User: The target is large ribosomal subunit protein bL21 from Rhizobium rhizogenes.

Target sequence: MFAVIKTGGKQYRVAANDVLTIEKLEVVAGDTVEFTEVLVIGEGADAAIGAPFVKGASVKAEVVEHNRGKKVIAFKKRRRQNSKRSRGHRQHHTVVRITDIVAAK

Starting minibinder: SLAERRRRVREMFEMLRELLAFVRRYALESARRGELSEAELDYHLRESFEAFRLIAMDLSAPEDRRRAVAFIRRGLRRIRREGLAEIRRAQ

Backbone model:
Amino acid sequence: MFAVIKTGGKQYRVAANDVLTIEKLEVVAGDTVEFTEVLVIGEGADAAIGAPFVKGASVKAEVVEHNRGKKVIAFKKRRRQNSKRSRGHRQHHTVVRITDIVAAK
Amino acid sequence: SLAERRRRVREMFEMLRELLAFVRRYALESARRGELSEAELDYHLRESFEAFRLIAMDLSAPEDRRRAVAFIRRGLRRIRREGLAEIRRAQ
């Protein structure tokens, strides 16, 4: 069984026990989160799609870590440029593990 | 194995056909009832394309993924044409 969820303006295809990195949530490691914006639920060759969301469906996850991001650009850019104001940026994301996909009734 | 890959592709296309049929039914029924604008149709089709493309990425071979995405795009384009026609008729 899989689902397609929407969170943080982005869509993700998920199945139980998947570990994925998503847009930042206001959560801490160990929290349980529930995604109710479910666009598709599928199993085998069968699927249901919402208009826009599948009513009664949800996806549950456990927060694995909440990263404030790491500096990602400083060294590579510096070698090819004149070193002006290319500042490093923190990437903010949340890592979750999918625990349950609850299909609509 | 090649047989397993082919089976997965067949199952994927069966699912995509079902998904497209559902989207088509929703769009046409909503349009006939006067409950769907052109903007709402376009929004729903764009969201459907993104979701169906993510589902198709489960296929392991890039060529199978490309064929599936092309199939999705053609199906949604056809639904858009039919949906627009229904919306304009309901006006």

All structures and outcomes here are computed predictions about the interface, not measurements.

The first trial is E18A/I55L/D58E. Binder E18 lies near the target's like-charged D46, I55 touches target F2, V4 and V40, and D58 salt-bridges target R13. Do these swaps make association less stable?

Advisor: No, predicted stability is about the same. A18 removes the like-charge pairing and E58 keeps the bridge, while L55 trades target V4 and V40 for R13. Gains and losses may cancel. The start remains the incumbent, the best design so far.

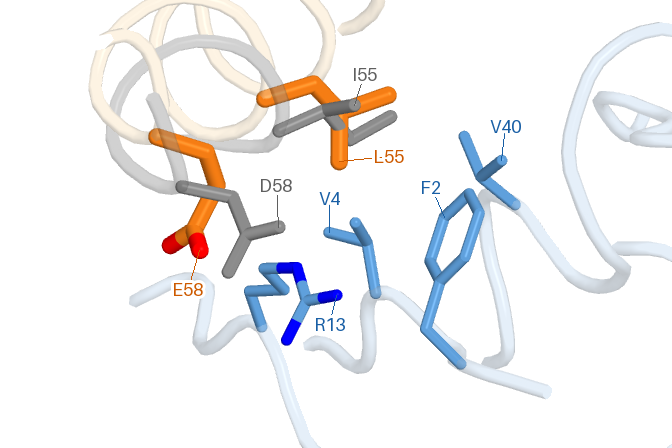
I55L/D58E beside target F2, V4, R13 and V40, with old side chains gray, new ones orange and target residues blue. Dashes in these pictures mark polar contacts in a single prediction; the description keeps to bonds found in a majority of the models.

User: E18I/L19M/I55L also changes L19, which touches target A47 and I49. Is this an improvement in binding?

Advisor: No, predicted binding is neither better nor worse. M19 and L55 keep the old contacts, adding target V40 and R13 respectively, while I18 grazes target A45. Extra contact brings no evident benefit, and the incumbent stays.

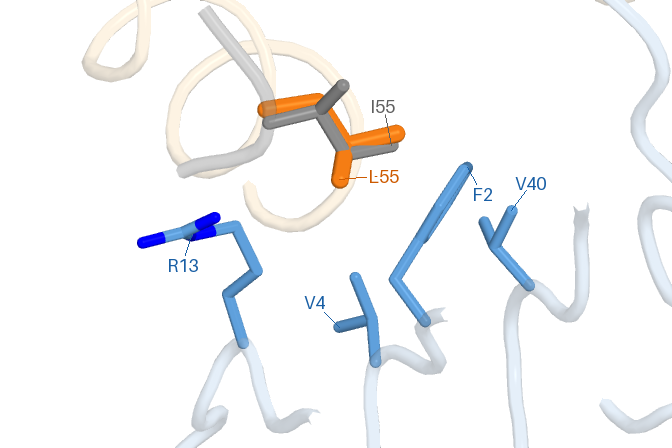
I55L with target F2, V4, R13 and V40.

User: In F22K/H44I/D58E, F22 on helix 1 rests against target I49, while H44 and D58 on helix 2 meet target A51 and R13. Does this strengthen or weaken the complex?

Advisor: It strengthens the modelled complex and becomes the incumbent. K22 still touches target I49 and hydrogen-bonds to the backbone of target A45 and A47. I44 and E58 keep their partners, though the salt bridge goes. Lysine plausibly suits this loop by offering both a greasy stem and an amine for backbone carbonyls, but no swap is isolated.

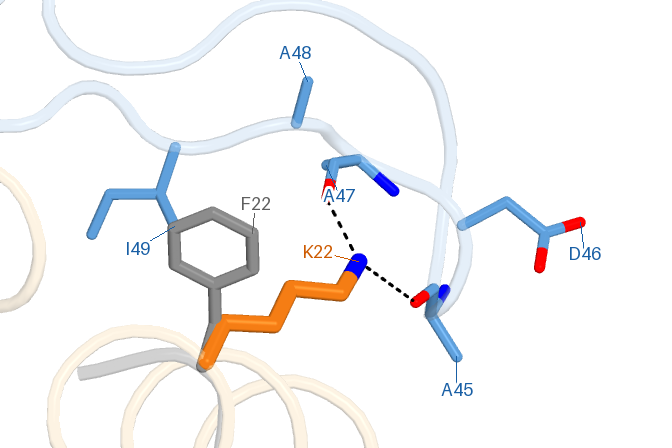
F22K with target residues A45 through I49.

User: K22V/Y26A/E47H replaces that lysine, Y26 against target A51, and E47, which salt-bridges target K6 and hydrogen-bonds to target Q11. This would impair recognition: true?

Advisor: True, predicted recognition is severely impaired, so the incumbent stands. No reliable binding arrangement emerges. Losing the polar bonds of K22 and E47 could be responsible, but the swaps cannot be judged separately.

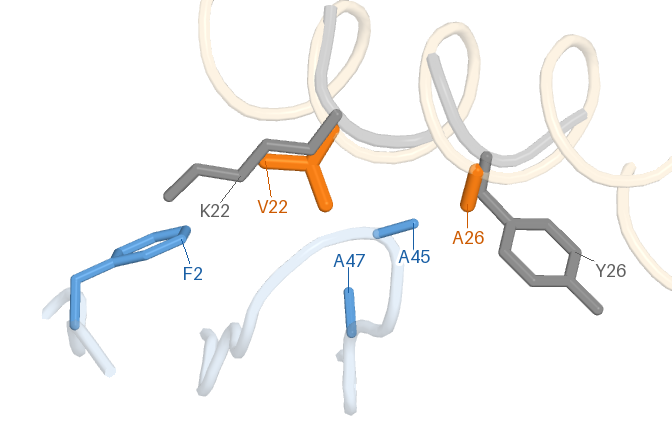
K22V/Y26A with target F2, A45 and A47, the old binder overlaid on the new pose.

User: Y26M alone changes the tyrosine touching target A51. Does it make association less stable?

Advisor: No, association is predicted to become slightly more stable, and the swap is kept. M26 lies along target I49, G50 and A51, and K22 gains a hydrogen bond to the backbone of target D46. Flexible methionine may follow the loop better than a rigid ring.

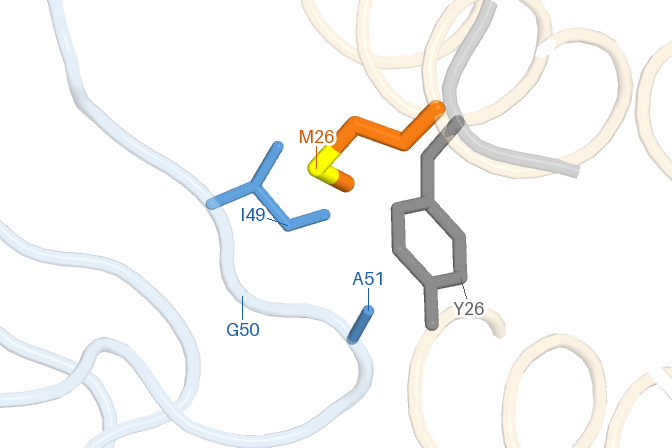
Y26M with target I49, G50 and A51.

User: L54 on helix 2 sits against target Q11 and Y12. Does L54W improve binding?

Advisor: No, it is a large predicted regression and is dropped. The binder can no longer be placed with confidence. Tryptophan is probably too bulky to fit against this target strand.

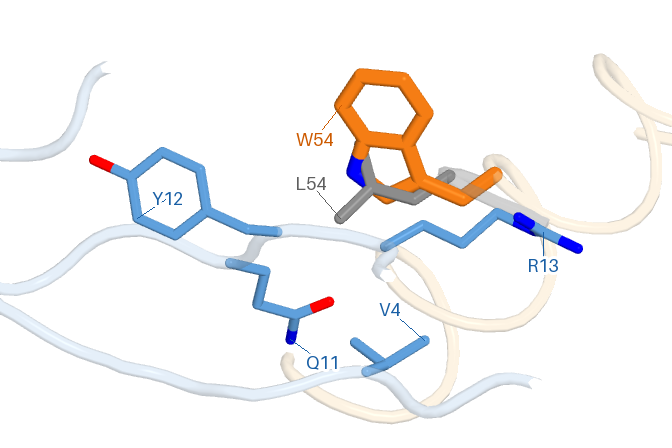
L54W with target V4, Q11, Y12 and R13.

User: K22R/E50Q/E58Y alters the lysine holding the target loop, E50 against target Q11, and E58 against target R13. Does it strengthen or weaken the complex?

Advisor: It does neither in the prediction, leaving the incumbent in place. R22 keeps the backbone bonds and salt-bridges target D46, Q50 hydrogen-bonds to target Q11, and Y58 leans on target R13. Arginine seems able to fill lysine's role, while the added polar bonds may only repay the cost of shedding water.

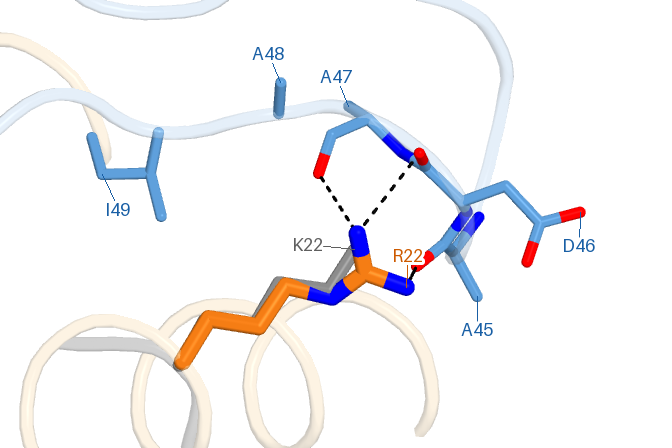
K22R with target residues A45 through I49.

User: L54N, replacing the leucine against target Q11 and Y12, would impair recognition. True?

Advisor: Not true; predicted recognition stays steady, and the incumbent is unchanged. N54 only brushes target Q11 and R13, while binder L19 regains its loop contacts and E58 bridges target R13. Leucine's packing appears dispensable, consistent with size being tryptophan's problem.

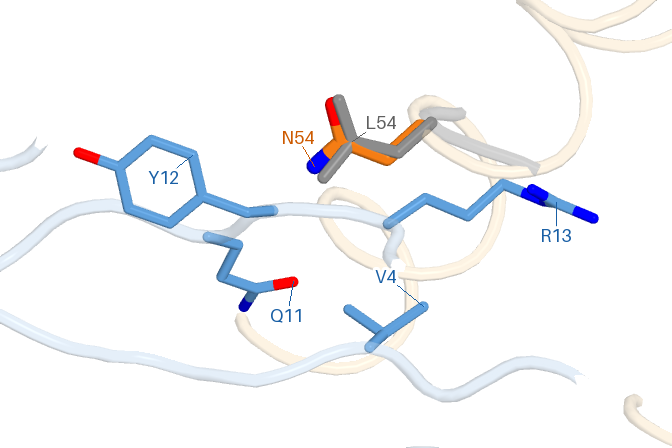
L54N with target V4, Q11, Y12 and R13.

User: Y43 on helix 2 contacts target P52. Does Y43V make association less stable?

Advisor: No, computed stability is about the same, and the swap is not kept. V43 scarcely reaches the proline, suggesting that the ring's contact contributes little.

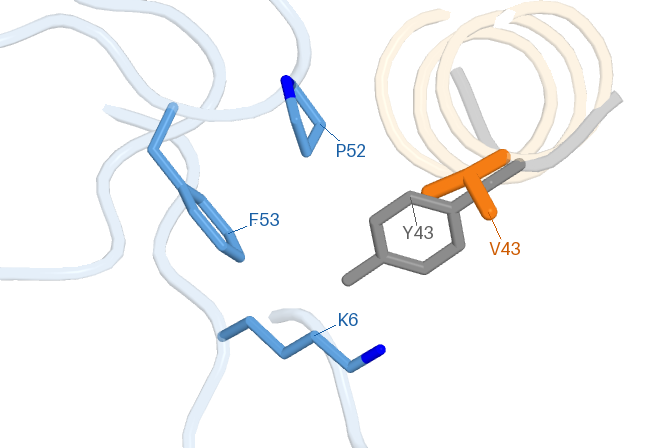
Y43V with target K6, P52 and F53.

User: In L54T/I55L/A85E, L54 touches target Q11 and Y12, I55 touches target F2, V4 and V40, and A85 on helix 3 has no consistent contact. Is binding improved?

Advisor: No, it is expected to be neither better nor worse, so the incumbent holds. T54 meets target Y12 and R13, L55 exchanges target V40 for R13, and E85 remains unengaged. This patch seems to accept side chains of modest size.

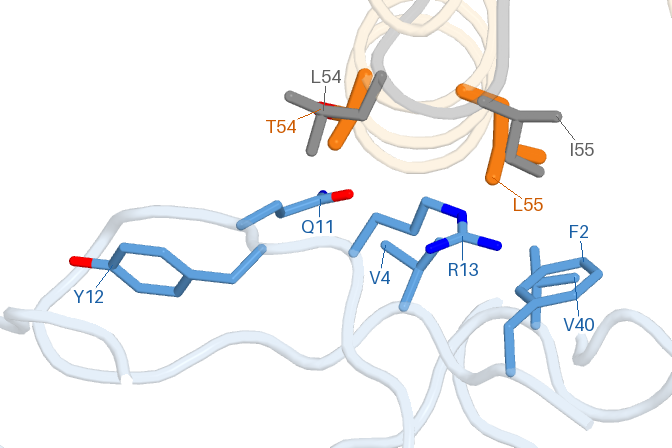
L54T/I55L with target F2, V4, Q11, Y12, R13 and V40.

User: K22I/I44S/F52M changes the lysine bonded to the target loop, I44 against target A51, and F52 against target I49. Does it strengthen or weaken the complex?

Advisor: It greatly weakens the predicted complex and is discarded. There is no trustworthy pose to inspect. Isoleucine cannot make lysine's hydrogen bonds, and the other swaps may erode hydrophobic packing, so any of them could contribute.

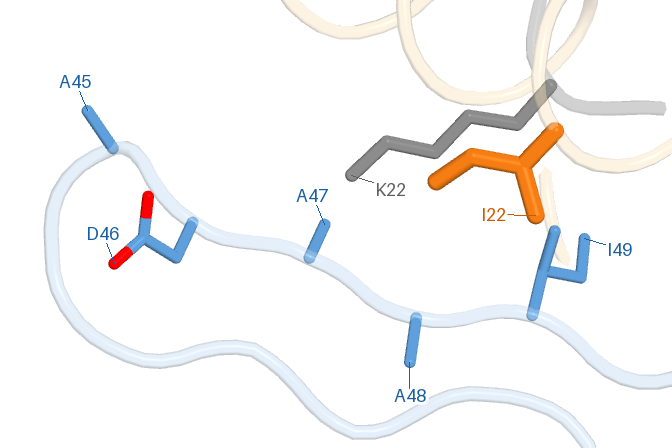
K22I with target residues A45 through I49.

User: On helix 1, E18 now touches target A45, while S30 has no regular partner. E18A/S30M would impair recognition: true?

Advisor: Not true; predicted recognition improves, making this the incumbent. A18 still touches target A45, and M30 just grazes target A51. Binder L19 recovers target A47 and I49, and E58 bridges target R13. Removing an acid near target D46 might help, but E18A was also in a neutral combination, and the contacts do not clearly explain the gain.

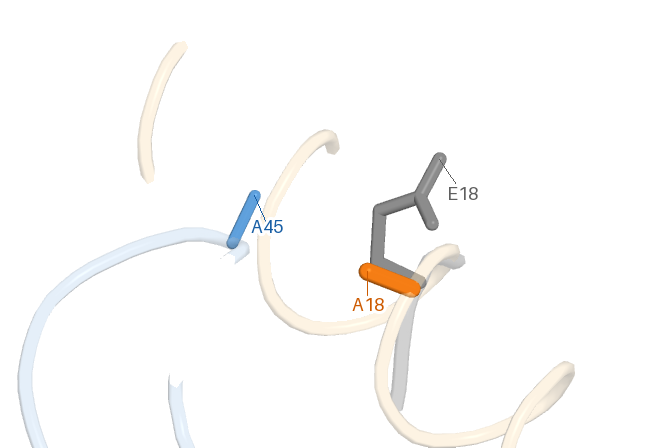
E18A with target A45.

User: In E14V/L19I/E47W, E14 skims target A45, L19 touches target A47 and I49, and E47 bonds to target K6 and Q11. Does association become less stable?

Advisor: Yes, far less stable in the prediction, so the incumbent remains. W47 lies against target L39 and I49, without the glutamate's salt bridge or hydrogen bonds. I19 retains only target I49, V14 stays marginal, and binder V23 and M26 lose loop contacts. Losing E47 is a likely cause, though it never changes alone.

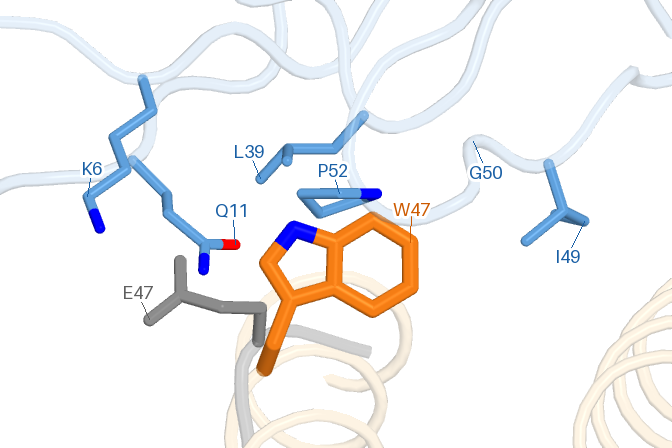
E47W with target K6, Q11, L39, I49, G50 and P52.

User: M15 on helix 1 touches target F2 and G44. Does M15Q represent an improvement in binding?

Advisor: No, modelled binding is neither better nor worse, and M15 stays. Q15 keeps target G44 but loses F2, suggesting that this hydrophobic contact matters little.

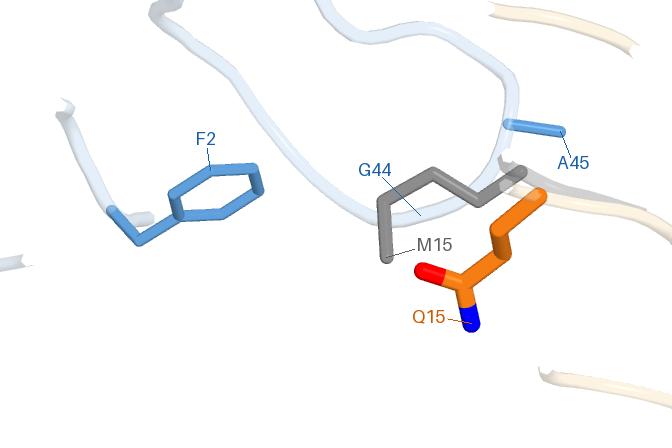
M15Q with target F2, G44 and A45.

User: Which design is best overall?

Advisor: The incumbent carrying E18A/F22K/Y26M/S30M/H44I/D58E. Its predicted binding is far better than the start's, and its interface is confidently modelled.

Its sequence: SLAERRRRVREMFEMLRALLAKVRRMALEMARRGELSEAELDYILRESFEAFRLIAMELSAPEDRRRAVAFIRRGLRRIRREGLAEIRRAQ

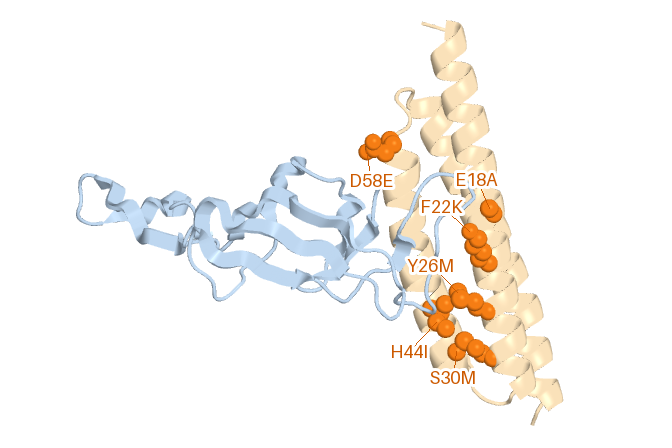
The whole final complex, with the target pale blue, the binder pale orange and side chains that differ from the start as orange spheres.

User: What does this target want from a binder?

Advisor: Along the target's G44 to F53 loop, the predictions favor a long hydrogen-bond donor, lysine or arginine, at binder position 22, surrounded by nonpolar side chains. Binder L19, V23, M26 and F52 gather around target I49, and I44 meets target A51. Methionine has a slight edge over tyrosine at 26, and A18 and M30 are favored as a pair.

On the target's strands, they favor glutamate at binder position 47 for target K6 and Q11, and isoleucine or leucine at 55 for the patch around target F2. Binder positions 15, 43, 50 and 58 tolerate the swaps tried, and 54 accepts leucine, asparagine or threonine.

The predictions argue against tryptophan at 54 and, on the evidence of combined swaps only, against short hydrophobic residues at 22 or aromatic replacements for E47.